# Shaping a nanobody against a phage helix-turn-helix protein

The target is a helix-turn-helix DNA binding domain protein from an unclassified member of the Caudoviricetes, the tailed phages. The sequence used here may be a single domain of it, and the binding site spans helices and neighbouring loops.

Target sequence: MATVTTKKNMVMLTNITEADRDVLSILALKGRLGYAIRIGRTDGMALAKARQLAEKYNWPEGMKTMKQAERFVLACHAAWKSE

Starting nanobody: QVQLQESGGGLVQPGGSLRLSCAASGSISSIIMMGWYRQPPGKQREWVATIDSTSYIFYADSVKGRFAISRDNAKNTVYLQMNDLKPEDTAVYYCNANTRYGNSWGQGTQVTVSS

Co-folded model of the target and the binder:
Amino acid sequence: MATVTTKKNMVMLTNITEADRDVLSILALKGRLGYAIRIGRTDGMALAKARQLAEKYNWPEGMKTMKQAERFVLACHAAWKSE
Amino acid sequence: QVQLQESGGGLVQPGGSLRLSCAASGSISSIIMMGWYRQPPGKQREWVATIDSTSYIFYADSVKGRFAISRDNAKNTVYLQMNDLKPEDTAVYYCNANTRYGNSWGQGTQVTVSS
């Protein structure tokens, strides 16, 4: 869980957890994967990052295609957006 | 913390059916997916089926067409309908919930398929 500290009109993020970084990564990946799929291209870096996160969270489905990667990312986003 | 409570296991003849239930409580808002694993006698725990936070569903090849996973969001309960049961389906079945902070496991429920 990220801790936000405000000091003299400056917001400093301290003690960001891996889980909170993963939330930010999922938001970025959702945009990149969505765009790449819409234009019919493969985003290899986004796919590789999605695979890393899917392994971390024990996702059971294969992660070979952009649409498979997007499925995982959307599941994370749906679960985490209400937090 | 997510708490999981399984029920519905038992003894059944080959070709029979059982429905397992898994009720989730506690910090359930962060759950990415819920699913079922099983541990056959003398073997390692293996994945069976998963339903994710968007209600998309995955099955292990060994149970496709025979098992069906579903969820009742109002009750925070996931079900595993097991049809056409075979002796090799005999195992302790575990409910699992995965969150961004870790896994939660139920206590397990025994399913025995024997003539």

The target's helices supply a largely nonpolar surface, including A19, V23, Y57, A75, C76, A79 and W80, and a loop adds N58, W59 and P60. Charged residues at the site include D20, E61, R71 and E83. The nanobody meets it with all three binding loops, CDR1 to CDR3, and framework residue W47. Numbering is sequential along each chain and follows no antibody scheme.

All structures and effects on binding are model predictions, untested by any assay. Each step is made on the running best and compared with it.

## CDR3 and CDR1 around the target's aromatic residues

Step 1 swaps N98→R in CDR3, and predicted binding is about the same. The binder's N98 hydrogen-bonds to the backbone of target Y57, whereas arginine rests against that residue without the bond. The trade appears to be even, and the starting design remains the running best.

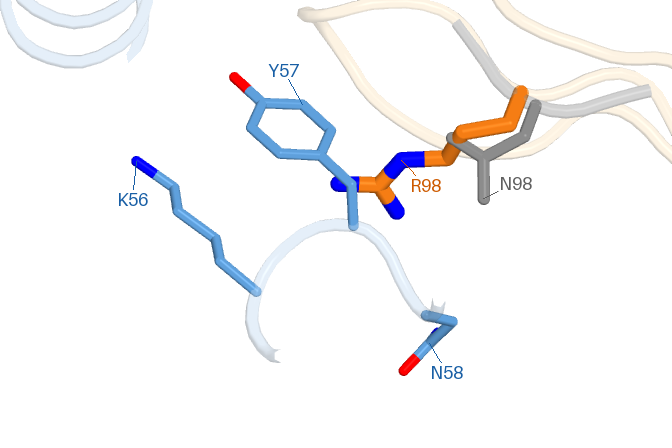
N98→R beside target K56, Y57 and N58, with the old side chain gray, the new one orange and target residues blue. Dashes in these pictures mark polar contacts in a single prediction; some don't hold up in repeat predictions, and the text doesn't count them.

Step 2, S30→G in CDR1, is predicted to strengthen binding. Serine only grazes target A79, W80 and E83, while glycine makes a backbone hydrogen bond to W80. Glycine can adopt backbone angles that are difficult for other residues, which may let the loop settle closer. G30 is carried forward.

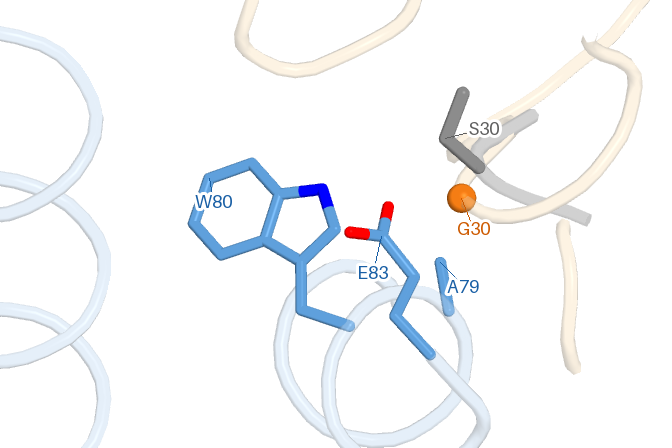
S30→G near target A79, W80 and E83.

Step 3 combines M33→F in CDR1 with N103→L in CDR3, and predicted binding is stronger. Phenylalanine keeps methionine's contacts with target W59 and P60 and also reaches N58. Leucine, like the asparagine it replaces, only brushes target N58. An aromatic ring plausibly suits the tryptophan and proline surface, but neither swap is tested alone, so neither can take the credit. Both enter the running best.

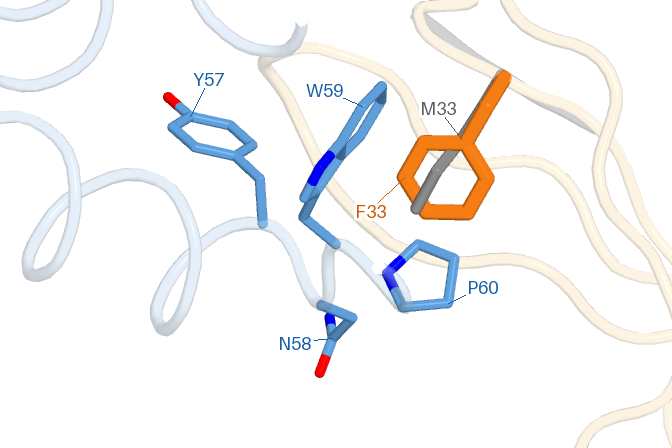
M33→F with target Y57, N58, W59 and P60.

## CDR2 near the target's R71, and the interface rim

In step 4, D52→M in CDR2 makes predicted binding much weaker. In the running best, D52 lies against target W59 and A75 and forms a salt bridge with R71. Methionine is longer and uncharged, so crowding or loss of that pairing could be responsible. The variant cannot be placed reliably on the target, and D52 stays.

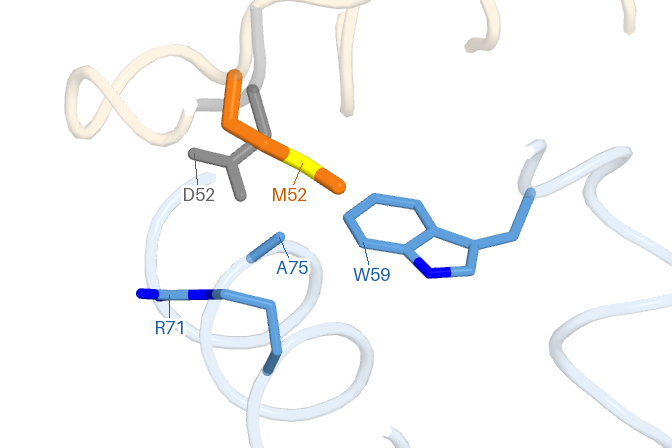
D52→M, overlaid on the earlier design's pose, with target W59, R71 and A75.

Step 5 tries G30→R, which is predicted to weaken binding. At this stage the binder's G30 makes backbone hydrogen bonds to target W80 and E83. Arginine keeps the bond to W80, packs against both residues and replaces the bond to E83 with a salt bridge. These contacts do not readily explain the decline, though the loop may need glycine's flexibility. G30 is retained.

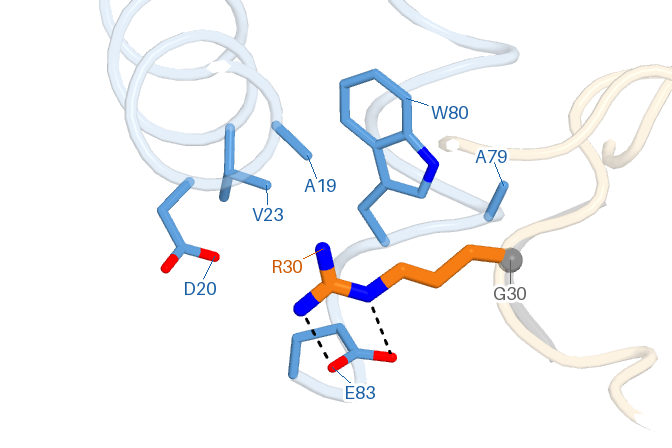
G30→R near target A79, W80 and E83, with the old binder overlaid on the new pose.

Step 6 makes the swap D52→L, and predicted binding is far weaker. Leucine branches much as aspartate does but cannot pair with target R71, which suggests that a roughly similar shape is not enough beside W59 and A75. No dependable pose emerges to confirm this, and the swap is dropped.

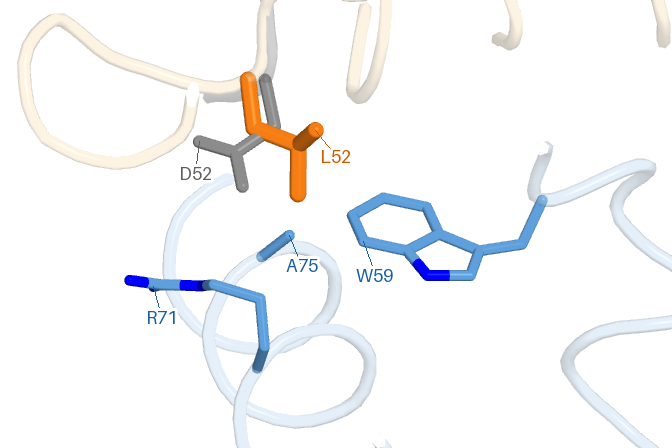
D52→L, overlaid on the earlier design's pose, with target W59, R71 and A75.

With I31→L in CDR1, step 7 leaves predicted binding essentially unchanged. Either side chain only skims target A79, so its branching probably matters little. Elsewhere, binder I32 gains contact with target W59, while binder F33 loses P60 and G30 loses its bond to E83. The running best keeps I31.

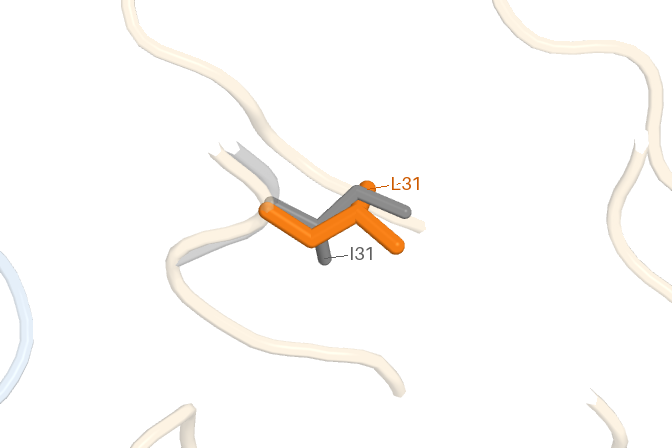
I31→L, with no target residue close enough to be drawn.

Step 8, L103→F, has no appreciable effect on predicted binding. The larger ring packs against target N58, which leucine scarcely reaches, but binder G30 loses its hydrogen bond to target E83. Gain and loss may cancel, and L103 stays.

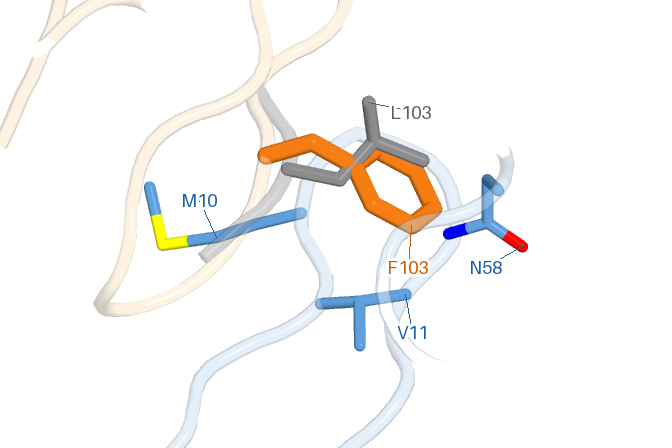
L103→F near target M10, V11 and N58, with the old binder overlaid on the new pose.

## The aromatic side chains of CDR2 and CDR3

Step 9 swaps F58→W in CDR2, and predicted binding is weaker. The binder's F58 lies against target W59, E61 and R71. Tryptophan keeps W59 and E61 but exchanges R71 for P60, while binder I32 picks up W59. The bulkier ring seems to fit less well beside R71, and it is not kept.

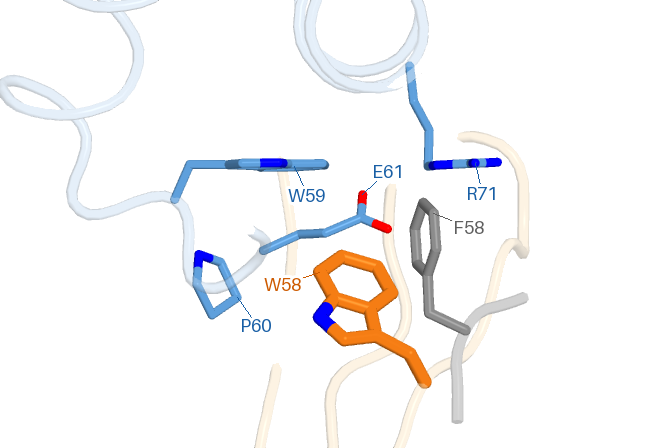
F58→W among target W59, P60, E61 and R71.

Step 10, F58→K, is predicted to weaken binding. Lysine touches target E61 without forming a salt bridge and gives up W59 and R71. Binder I32 again gains W59, but binder D52 now sits near the like charge of E61. Both replacements at position 58 lose R71, suggesting that phenylalanine is useful for spanning this patch. F58 remains.

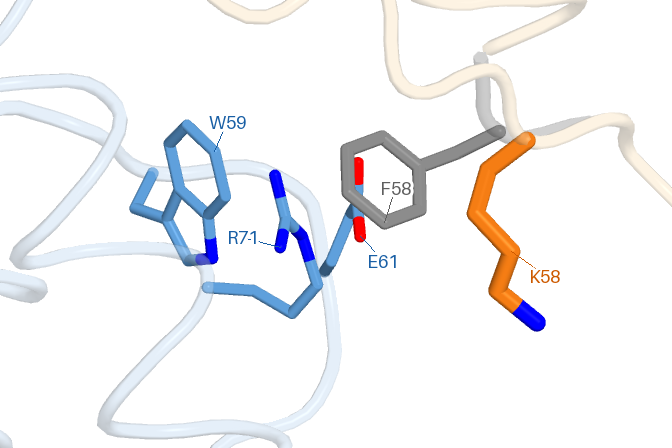
F58→K with target W59, E61 and R71.

In step 11, Y56→T in CDR2 gives much weaker predicted binding. Tyrosine packs against target R71, which the short threonine hardly reaches. Aromatic rings offer a broad face to arginine's flat, charged end, and losing such a contact may explain the large drop. Y56 is retained.

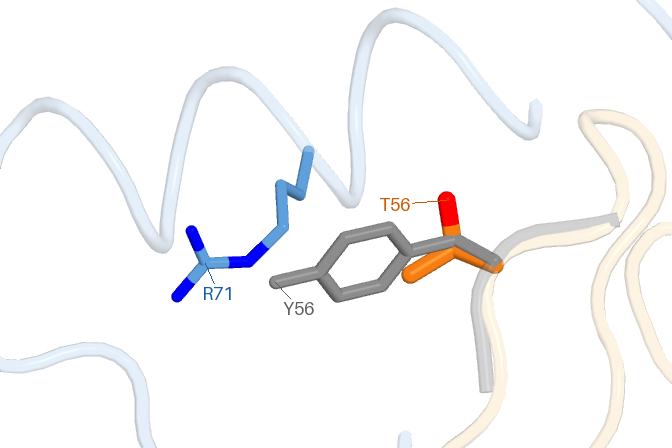
Y56→T beside target R71.

Step 12 swaps Y101→H in CDR3, and predicted binding holds about level. Tyrosine rests on target A19, while the smaller histidine makes only glancing contact. This packing apparently contributes little, unlike that of binder Y56. The running best is unchanged.

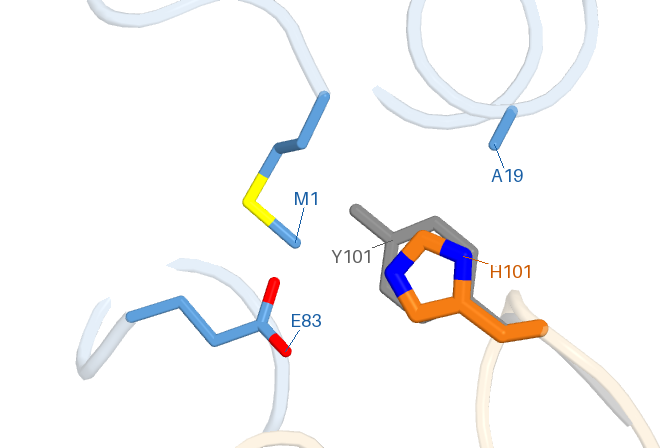
Y101→H near target M1, A19 and E83.

## CDR2 against the target's W59 and P60

Step 13, T50→E in CDR2, is predicted to weaken binding greatly. The compact threonine sits against target P60, and the glutamate variant has no trustworthy pose. A longer, charged side chain probably fits poorly against proline's nonpolar ring, where it would shed water without gaining a partner. T50 stays.

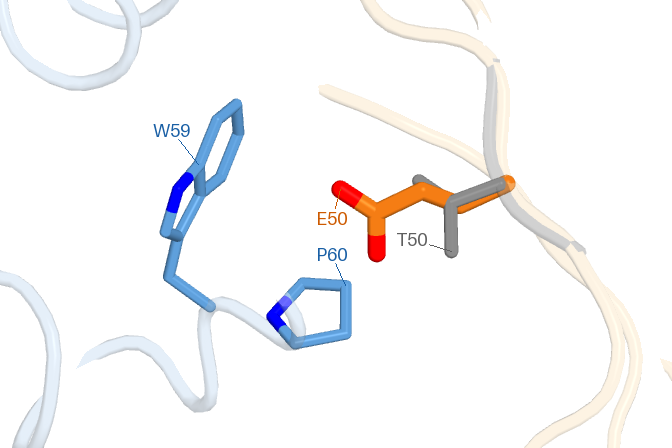
T50→E, overlaid on the earlier design's pose, with target W59 and P60.

Step 14 tries D52→Y, and predicted binding is far weaker. Aspartate's contacts with target W59, A75 and R71 give way to an uncertain placement, and the swap is discarded. Methionine, leucine and tyrosine all add bulk and remove charge, so the position may need small size, negative charge or both.

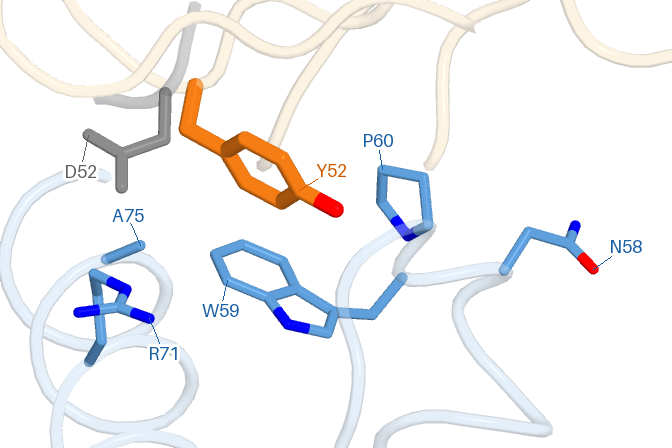
D52→Y with target N58, W59, P60, R71 and A75.

## CDR3 around the target's Y57

Step 15 makes the swap N98→R on the running best, and predicted binding is stronger. As in step 1, arginine trades the hydrogen bond to the target's Y57 backbone for packing, but now it also hydrogen-bonds to target N58. The gain comes even though binder G30 loses its bonds to W80 and E83.

The binder has acquired G30, F33 and L103 since step 1. The latter two lie by target N58 and may help position it for arginine, although no variant isolates this. A swap that is neutral in one background can therefore help in another. R98 is carried forward.

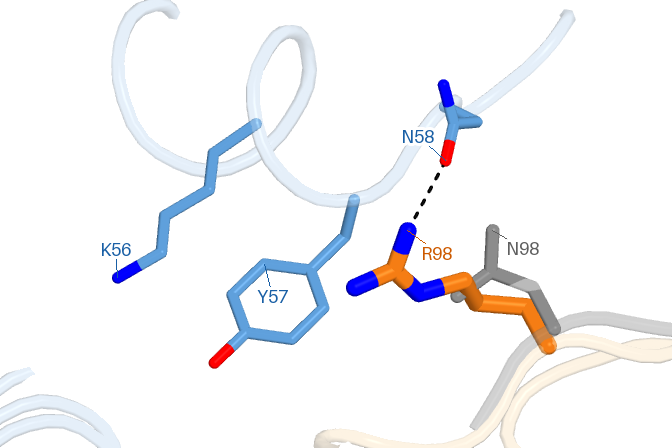
N98→R with target K56, Y57 and N58.

Step 16 pairs R98→W with R100→E in CDR3, and is predicted to weaken binding sharply. The binder's R100 packs against target A19, V23, Y57 and W80 and forms salt bridges with D20 and E83, so glutamate would bring like charges together. Tryptophan at 98 could also forfeit the bond to target N58. With two swaps and no reliable pose, the loss cannot be assigned to either. Neither is kept.

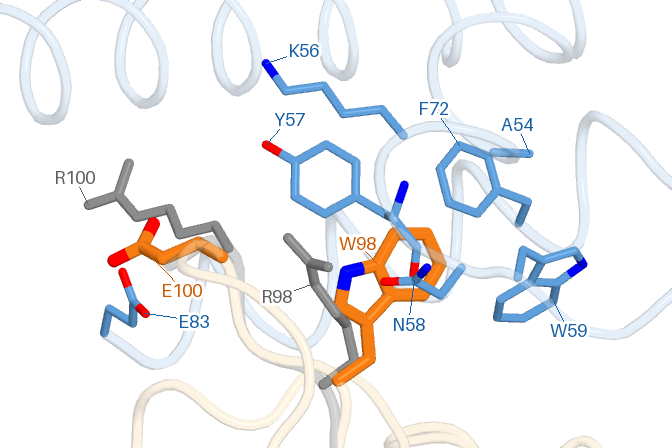
R98→W and R100→E, overlaid on the earlier design's pose, with target residues including Y57, N58, W59 and E83.

## The whole interface

The overall best is the design from step 15, carrying S30→G, M33→F, N98→R and N103→L. Its predicted binding is much stronger than that of the starting nanobody, and its interface is modelled with confidence.

Final nanobody: QVQLQESGGGLVQPGGSLRLSCAASGSISGIIFMGWYRQPPGKQREWVATIDSTSYIFYADSVKGRFAISRDNAKNTVYLQMNDLKPEDTAVYYCNARTRYGLSWGQGTQVTVSS

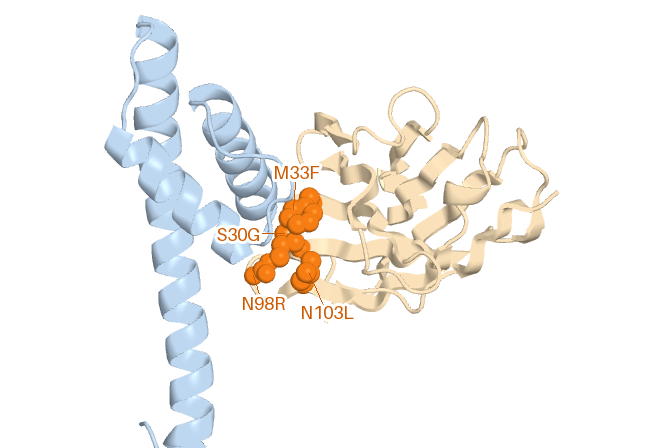
The final complex, with the target pale blue, the binder pale orange and side chains that differ from the start as orange spheres.

In CDR2, the predictions favor compact residues at binder positions 50 and 52, together with the aromatic Y56 and F58 against target R71. Aspartate is preferred at 52 over every alternative tried, although its salt bridge appears in neither the starting nor the final model. In CDR1 they favor glycine at 30. Around target N58 they favor F33 and L103 as a pair, with arginine at 98 once the other swaps are present.

The modelled interface also rests on binder R100, whose positive charge meets target D20 and E83, though it is never changed alone. Nonpolar I32 against the helices, W47 on target P60 and the hydrogen bond from S53 to the target's A75 backbone are present at both start and finish but go untested. Binder positions 31, 101 and 103 tolerate the conservative swaps tried.

The predictions argue against larger uncharged residues at 52, glutamate at 50, a short side chain such as threonine at 56, and W98 combined with E100. Less severely, they also disfavor arginine at 30 and tryptophan or lysine at 58.